Reading a Binder Interface, Edit by Edit

A helical groove lined with greasy side chains and rimmed with polar ones poses a double problem: a binder must fill the oily part without stranding the polar part. The target here is a transcriptional regulator from Pseudomonadota, possibly one domain of it. Its F18, L22, V147, I150 and L151 offer hydrophobic surface, while N26, N152, N155, H158 and Y159 offer hydrogen-bonding groups nearby. Every structure and every outcome below is computed, not measured in a laboratory.

Target sequence: MSSNRRPFAETHPHLIGFSDFLDDFNKETERGAALAAAAMIDDQLGKVIEAFLIPNKGSQALLNGFNAPLGSFSARIAAAFGLGLISEAEYRECELIRKVRNEFAHQIKVSFATEKVVGLCAQLQLGIKPYADVEVSTRAQFTTAVVSVILNLTNRPHYVGQRRLQVFEWKI

The binder is a 65-residue minibinder. In the starting model, its helix 1 lays F6 and L7 near the target's T144, and its helix 2 runs I35, F36, F38 and F39 along the greasy groove. The loop between these helices brings D21 to the target's Y159.

Starting binder: MDVHEFLLREVESHAERFKNDPFKDEESKIQLLEIFRFFYDYFKENGASPEILSELKKVIEEFER

A model of the two together, with the target as the first chain:
């Protein structure tokens, strides 16, 4: 009897980054979790944009490779929002998540107790928020917001693909 | 509601929406399933109650069918 699987990543090698994200996020410290969450959303935004763009050399060059103009998290957030592929609420949430990732990426001493991280996470809107009788840690605010964004974006490529761009008929 | 209950309700909501999604396919089902399994492991490692873990596991098993 075969062991448990990571079968999708093995049969769909273009999704190896997704499989790696799941493994890393499950095992990580606070820094690792913040970096992994941002990487997962970054990758998923790439899939959303790719599903909308015409599948050609141009769209591949925009998204993949060393100097891809839409290869970074910030560029993908902006492009997805500007193209109407994510809502304003999703855009604002992704921007906050990116800023938290930047704090964890650029600071030697950082945690979900760090004042700037606490302040960024307090602005998150798509996860659980503290109120009267429920104590919600900063990490929980971040984690639930990330979960909500990931779940919203999982099927987004299918929806945006229904309106995938077409080449205009140009007679030259 | 606590963090784990919030996340469980999000998973339940997305699983139910997927069942009725006219554009679903096997690839998107597998991706969503892997995300659900990831959150099960995350909850287990982060102190979710046995009751929440049992409910989440049930949702995942029903979704996988």
């Amino acid at each position: 009897m075969s062991s448990n699987r990571r079968p999708f990543a093995e049969t769909h090698p273009h999704l190896i980054g997704f499989s790696d994200f799941l493994d890393d996020f499950n095992k990580e410290t606070e820094r690792g979790a913040a970096l992994a969450a941002a990487a997962m959303i970054d990758d998923q935004l790439g899939k959303v944009i790719e599903a909308f763009l015409i599948p050609n050399k141009g769209s591949q060059a925009l998204l993949n490779g060393f100097n891809a103009p839409l290869g970074s998290f910030s560029a993908r957030i902006a492009a997805a929002f500007g193209l109407g592929l994510i809502s304003e609420a999703e855009y604002r949430e992704c921007e906050l998540i990116r800023k938290v990732r930047n704090e964890f990426a650029h600071q030697i001493k950082v945690s979900f107790a760090t004042e700037k991280v606490v302040g960024l996470c307090a602005q998150l809107q798509l996860g659980i928020k503290p109120y009267a009788d429920v104590e919600v840690s900063t990490r929980a605010q971040f984690t639930t917001a990330v979960v909500s964004v990931i779940l919203n974006l999982t099927n987004r490529p299918h929806y945006v693909g229904q309106r995938r761009l077409q080449v205009f008929e140009w007679k030259i | 509601m606590d963090v784990h209950e919030f996340l469980l309700r999000e998973v339940e909501s997305h699983a139910e929406r997927f069942k009725n999604d006219p554009f679903k396919d096997e690839e998107s089902k597998i991706q969503l399933l892997e995300i659900f399994r990831f959150f099960y492991d995350y909850f287990k490692e982060n102190g979710a109650s046995p009751e929440i873990l049992s409910e989440l596991k049930k949702v995942i098993e029903e979704f996988e069918r």

Each variant below is compared with the working design, meaning the best design so far. An edit is carried forward only when its variant becomes the new working design.

1. Q: Indicate whether M1L raises, lowers, or preserves binding to the target.
A: Preserves it, by prediction; the working design stays as it is. M1 sits in the loop at the binder's start, where its backbone hydrogen-bonds to the target's Y131. In the variant, L1 packs against Y131 instead. The modelled pose shifts, and L7 and L32 lose their packing on T144 and T154. One greasy side chain replaces another here, which may be why little changes overall.

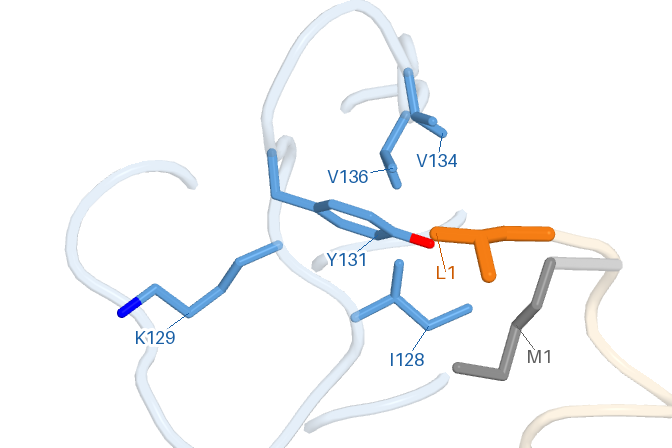
Close-up of M1L, with the old side chain in gray, the new one in orange and the target's residues, including I128 and Y131, in blue; the old binder is laid onto the new pose. In every panel, a dashed line is a polar contact in that particular model; the text goes by what most predictions agree on, which may be fewer bonds.

2. Q: Does E10Q give this binder better affinity for the target than the working design has?
A: No, about equal affinity is predicted, and the edit is not carried forward. E10, on helix 1, makes only light contact with the target's S148 and L151, and Q10 does the same. Elsewhere the model loses M1's hydrogen bond to Y131 and E64's salt bridge with R5, while the binder's H14 gains packing on N152. Removing a charge that has no close partner probably costs little.

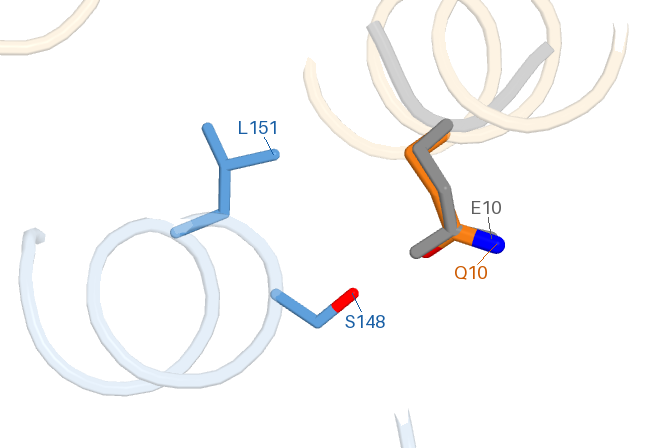
Close-up of E10Q beside the target's S148 and L151.

3. Q: Would you keep the D21Y variant or drop it?
A: Drop it; binding is predicted to suffer. D21 lies in the loop after helix 1, where it hydrogen-bonds to the target's Y159 and rests against it. The model cannot place Y21 with confidence, so its new contacts are unknown. A likely reason for the decline is that a small, charged partner for Y159 gives way to a bulky aromatic ring. D21 remains in the working design.

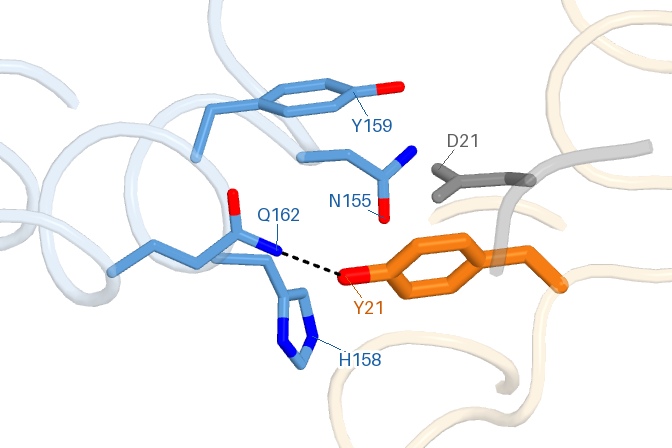
Close-up of D21Y near the target's N155, H158, Y159 and Q162.

4. Q: Is Q31N an upgrade over the working design for binding?
A: Yes, it's predicted to be a large upgrade, and N31 joins the working design. Q31, on helix 2, packs on the target's L15, F18 and T154 without a hydrogen bond. N31 gives up that packing and hydrogen-bonds to the target's H14 and N155. The pose shifts too: the binder's V3 gains T144 and its H14 gains N152, while M1 loses its bond to Y131. The shorter amide probably suits this polar patch better, though the shift may contribute.

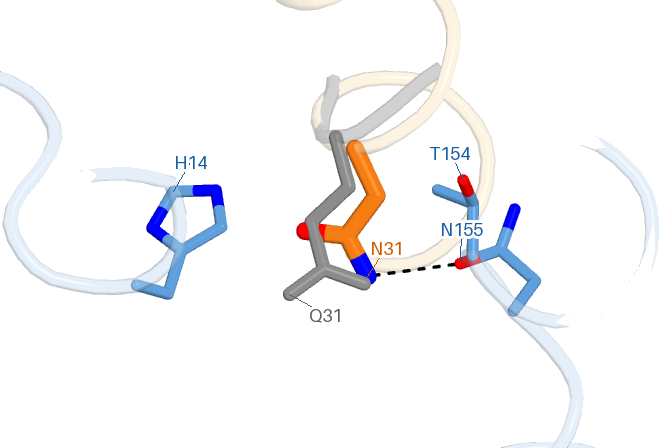
Close-up of Q31N near the target's H14, T154 and N155, with the old binder laid onto the new pose.

5. Q: Give me a call on F6T + E10H: keep, cut, or indifferent?
A: Cut; binding is expected to worsen. Both residues are on helix 1. F6 packs on the target's G127, I128 and T144, but T6 keeps only I128. E10, which in the working design hydrogen-bonds to S148, becomes H10, which packs on S148 and bonds to the backbone of L126. E34 also gains packing on F8. The lost aromatic bulk at position 6 is a plausible cause, but the two edits aren't separated. Neither is carried forward.

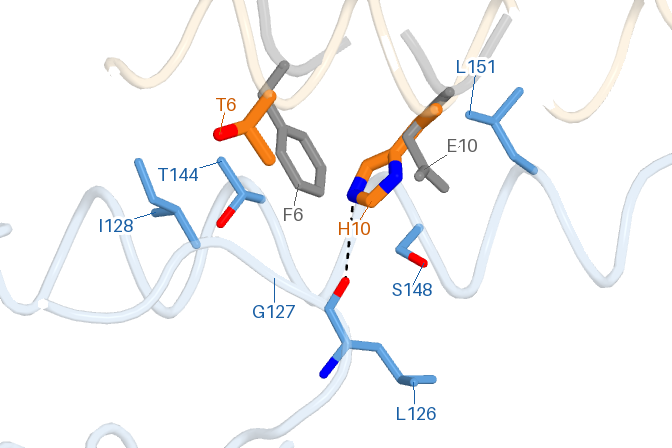
Close-up of F6T and E10H near the target's L126, G127, I128, T144, S148 and L151.

6. Q: Should I expect I30E to boost binding?
A: Yes, a boost is predicted, and E30 joins N31 in the working design. Position 30 is near the start of helix 2, and neither the old isoleucine nor the new glutamate holds a steady contact with the target. The contacts therefore don't explain the gain. One possibility is that a charged side chain is more at ease than a greasy one where no partner covers it.

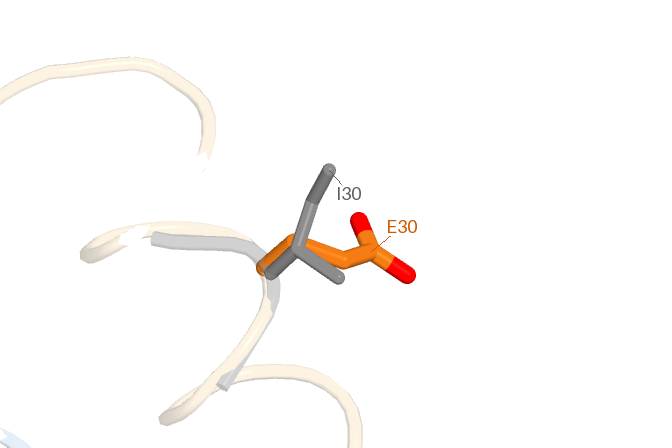
Close-up of I30E, with no target residue close enough to be drawn.

7. Q: Indicate whether F6Y + F36L raises, lowers, or preserves binding to the target.
A: Lowers it, and by a large margin in the prediction. On helix 1, Y6 still packs on the target's G127, I128 and T144, just as F6 does. On helix 2, F36 only grazes L151, and L36 loses even that. L32 also lets go of T154. These losses look small beside the size of the drop. Tyrosine's added hydroxyl may sit poorly in a greasy spot, but F36L could equally be at fault. The working design keeps both phenylalanines.

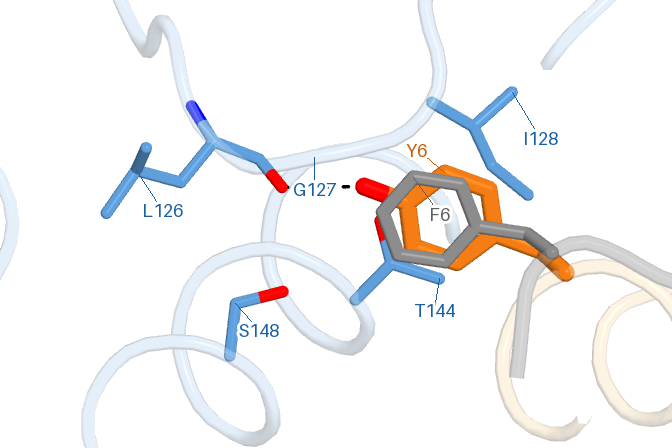
Close-up of F6Y near the target's L126, G127, I128, T144 and S148.

8. Q: Does H14Y give this binder better affinity for the target than the working design has?
A: No, poorer affinity is predicted, so H14 stays. On helix 1, the binder's H14 packs on the target's L151 and N152 and hydrogen-bonds to N152. Y14 retains all of this and adds a bond to N152's backbone, yet E10 loses its hydrogen bond to S148. The local contacts alone would not foretell a decline; the larger ring may disturb its surroundings.

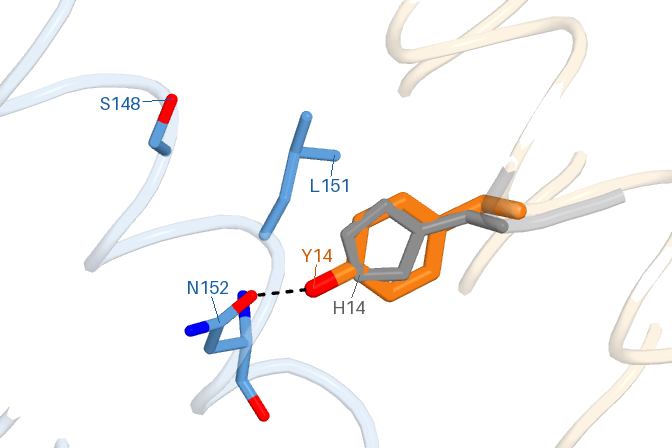
Close-up of H14Y near the target's S148, L151 and N152.

9. Q: Would you keep the N31F + E34S variant or drop it?
A: Drop it; binding is predicted to suffer badly. Both positions are on helix 2. N31 hydrogen-bonds to the target's N155, whereas F31 packs on L15 and T154. E34 packs on H12, whereas S34 has no steady contact. The pose shifts, and the backbones of F23 and S28 lose their hydrogen bonds to H158 and N155. A phenylalanine cannot answer N155's polar side chain, which probably hurts, though E34S is mixed in. N31 and E34 remain.

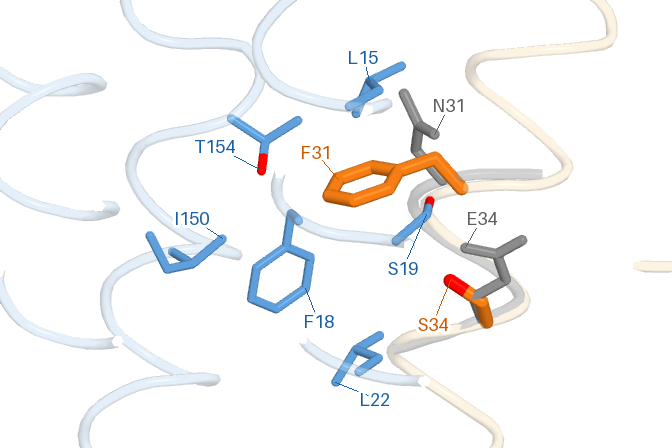
Close-up of N31F and E34S near the target's L15, F18, S19, L22, I150 and T154, with the old binder laid onto the new pose.

10. Q: Is E34V + F38A an upgrade over the working design for binding?
A: Yes, it's a predicted upgrade, and both edits are carried forward. On helix 2, E34 touches only the target's H12, while V34 packs on F8, H12 and L15. F38 packs on F8, F18, S19 and L22, while A38 only brushes F18 and L22. F39 gains packing on L22, and V3 loses A140. Trading a large ring for a small methyl may make room for neighbors, while valine suits a greasy patch; which edit matters more is unresolved.

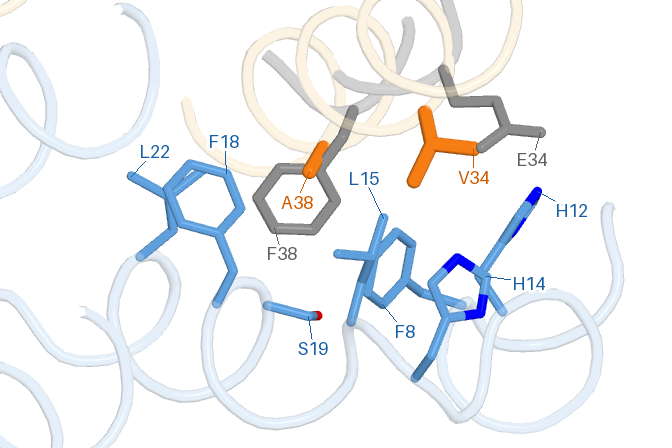
Close-up of E34V and F38A near the target's F8, H12, H14, L15, F18, S19 and L22.

11. Q: Give me a call on I35L + L53I: keep, cut, or indifferent?
A: Keep; binding is predicted to improve, and the working design takes both edits. I35, in the middle of helix 2, packs on the target's F18, L151 and T154, and L35 packs on the same three. Position 53, on helix 3, has no steady target contact before or after. The contacts leave the gain unexplained. Leucine's different branching may fit the groove slightly better, but L53I could also contribute.

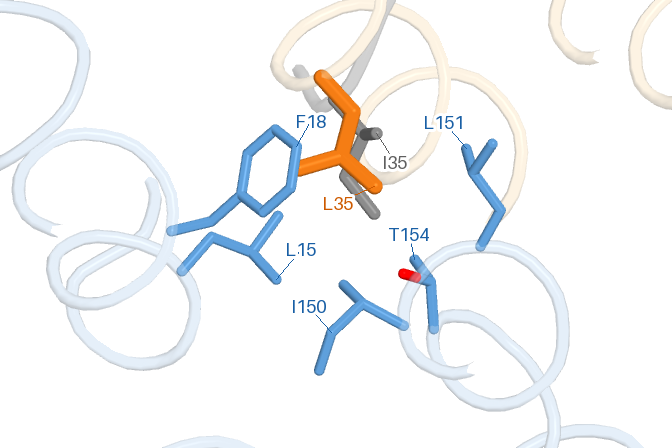
Close-up of I35L near the target's L15, F18, I150, L151 and T154.

12. Q: Should I expect H14F + L35I to boost binding?
A: No, expect a decline, according to the model. F14 still packs on the target's L151 and N152 but loses the hydrogen bond to N152. I35 restores the earlier side chain and keeps the contacts of L35 with F18, L151 and T154. The missing hydrogen bond is the visible difference and may account for part of the drop, although the return to isoleucine can't be excluded. H14 and L35 stay in the working design.

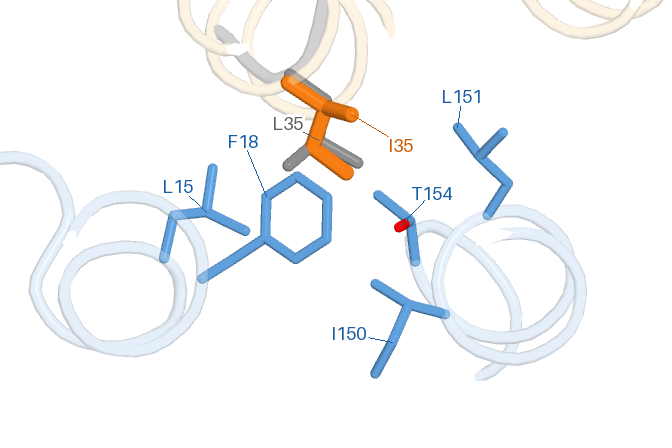
Close-up of L35I near the target's L15, F18, I150, L151 and T154.

13. Q: Indicate whether L32G + L35V raises, lowers, or preserves binding to the target.
A: Lowers it, with a large predicted loss. On helix 2, L32 packs on the target's T154, but G32 has no side chain to do so and merely grazes N155. V35 holds F18 and T154 but releases L151. The binder's H14 also loses packing on N152, while Y42 gains a hydrogen bond to N26. Both edits remove greasy bulk, the probable cause, and their shares can't be told apart. Both leucines remain.

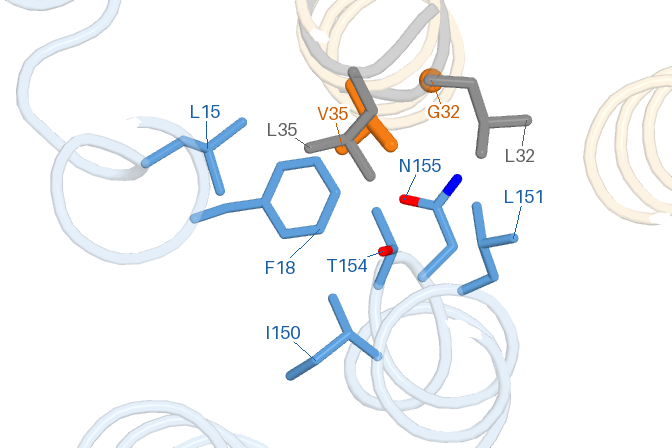
Close-up of L32G and L35V near the target's L15, F18, I150, L151, T154 and N155.

14. Q: Does D25N + V34E give this binder better affinity for the target than the working design has?
A: No, about equal affinity is predicted, and neither edit is carried forward. In the loop before helix 2, D25 and N25 each brush the target's H158. On helix 2, V34 packs on F8 and L15, while E34 has no steady contact. Losing that packing without a visible penalty suggests that valine's contribution is modest, unless D25N offsets it.

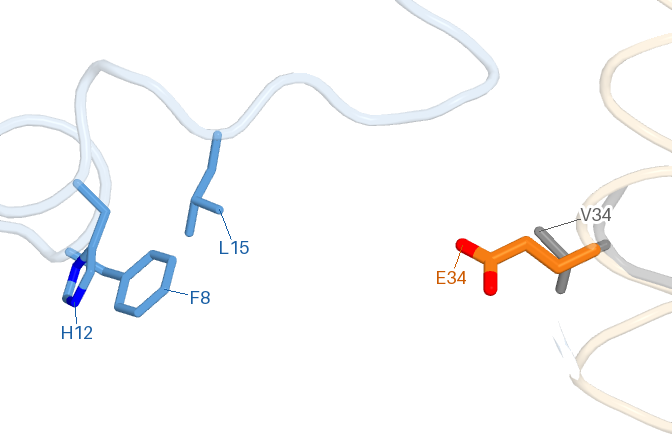
Close-up of V34E near the target's F8, H12 and L15.

15. Q: Would you keep the F39L variant or drop it?
A: Keep it; binding is predicted to improve, and L39 enters the working design. On helix 2, F39 packs on the target's F18, V147 and L151, while L39 keeps F18 and V147. Around it, L7 gains T144, L35 gains I150 and F36 gains L151, though Y42 loses F25. A smaller greasy side chain probably lets its neighbors settle closer to the target.

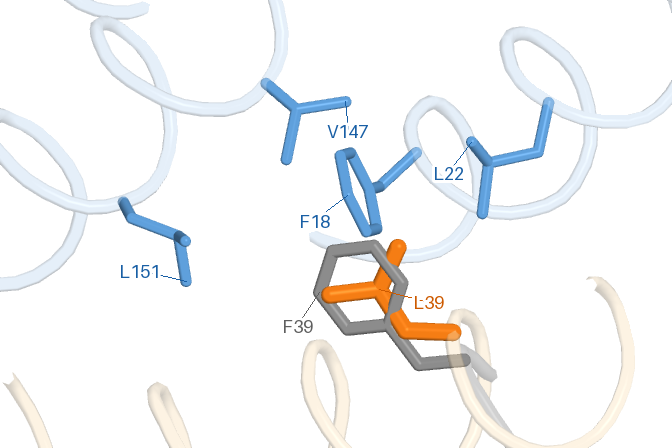
Close-up of F39L near the target's F18, L22, V147 and L151.

16. Q: Is H14Q + L35S an upgrade over the working design for binding?
A: No, it's a predicted downgrade, and the working design keeps H14 and L35. Q14 still packs on the target's L151 and hydrogen-bonds to N152, but no longer packs on N152. S35 holds only F18, where L35 also covers I150, L151 and T154. E10 loses its hydrogen bond to S148, while L39 gains L151. A small polar side chain is probably a poor filler for a greasy groove, though H14Q may add to the loss.

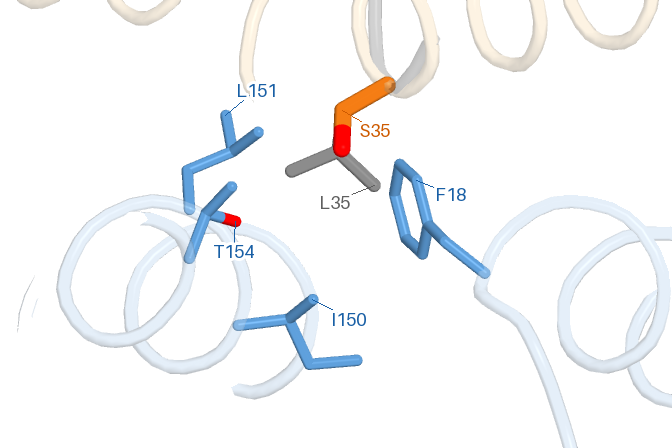
Close-up of L35S near the target's F18, I150, L151 and T154.

The overall best is the working design that took in F39L. It carries Q31N, I30E, E34V, F38A, I35L, L53I and F39L, and its predicted binding is far better than the starting design's.

Final binder: MDVHEFLLREVESHAERFKNDPFKDEESKENLLVLFRALYDYFKENGASPEIISELKKVIEEFER

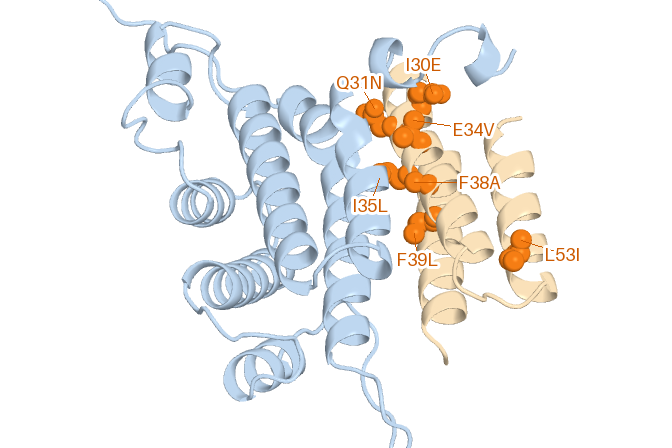
The whole final complex, with the target in pale blue, the binder in pale orange and the side chains that differ from the start as orange spheres.

What this target wants from a binder

The predictions favor a greasy stripe on helix 2 with a polar contact at its edge. At position 31, asparagine is the clearest choice: it alone brings a large predicted gain, and its hydrogen bond to the target's N155 persists in the final model. Phenylalanine there coincides with a large loss, though alongside E34S.

Position 35 favors leucine against F18, I150, L151 and T154. Isoleucine, valine and serine all accompany declines, but always with a second edit. Position 39 favors leucine over phenylalanine, a cleaner result because that edit stands alone. Alanine at 38 and valine at 34 arrive together, so their separate worth is uncertain, and returning 34 to glutamate alongside D25N changes little. Keep leucine at 32 for T154, with the caution that glycine is tried only beside L35V.

On helix 1, phenylalanine at 6 looks preferable against G127, I128 and T144, since threonine and tyrosine both appear in weaker variants, each with a partner edit. Histidine at 14 is favored near L151 and N152; tyrosine alone lowers the prediction, and phenylalanine and glutamine do no better in combination. In the loop, keep aspartate at 21 for Y159.

Avoid large aromatics at 21 and 31, and small or polar side chains at 35. Position 30 is a reminder that glutamate can help without touching the target steadily when introduced. More contact isn't always better, either: H14Y keeps its contacts and still falls, while F39L gives one up and rises. Whether any of these designs truly binds remains a question for experiment.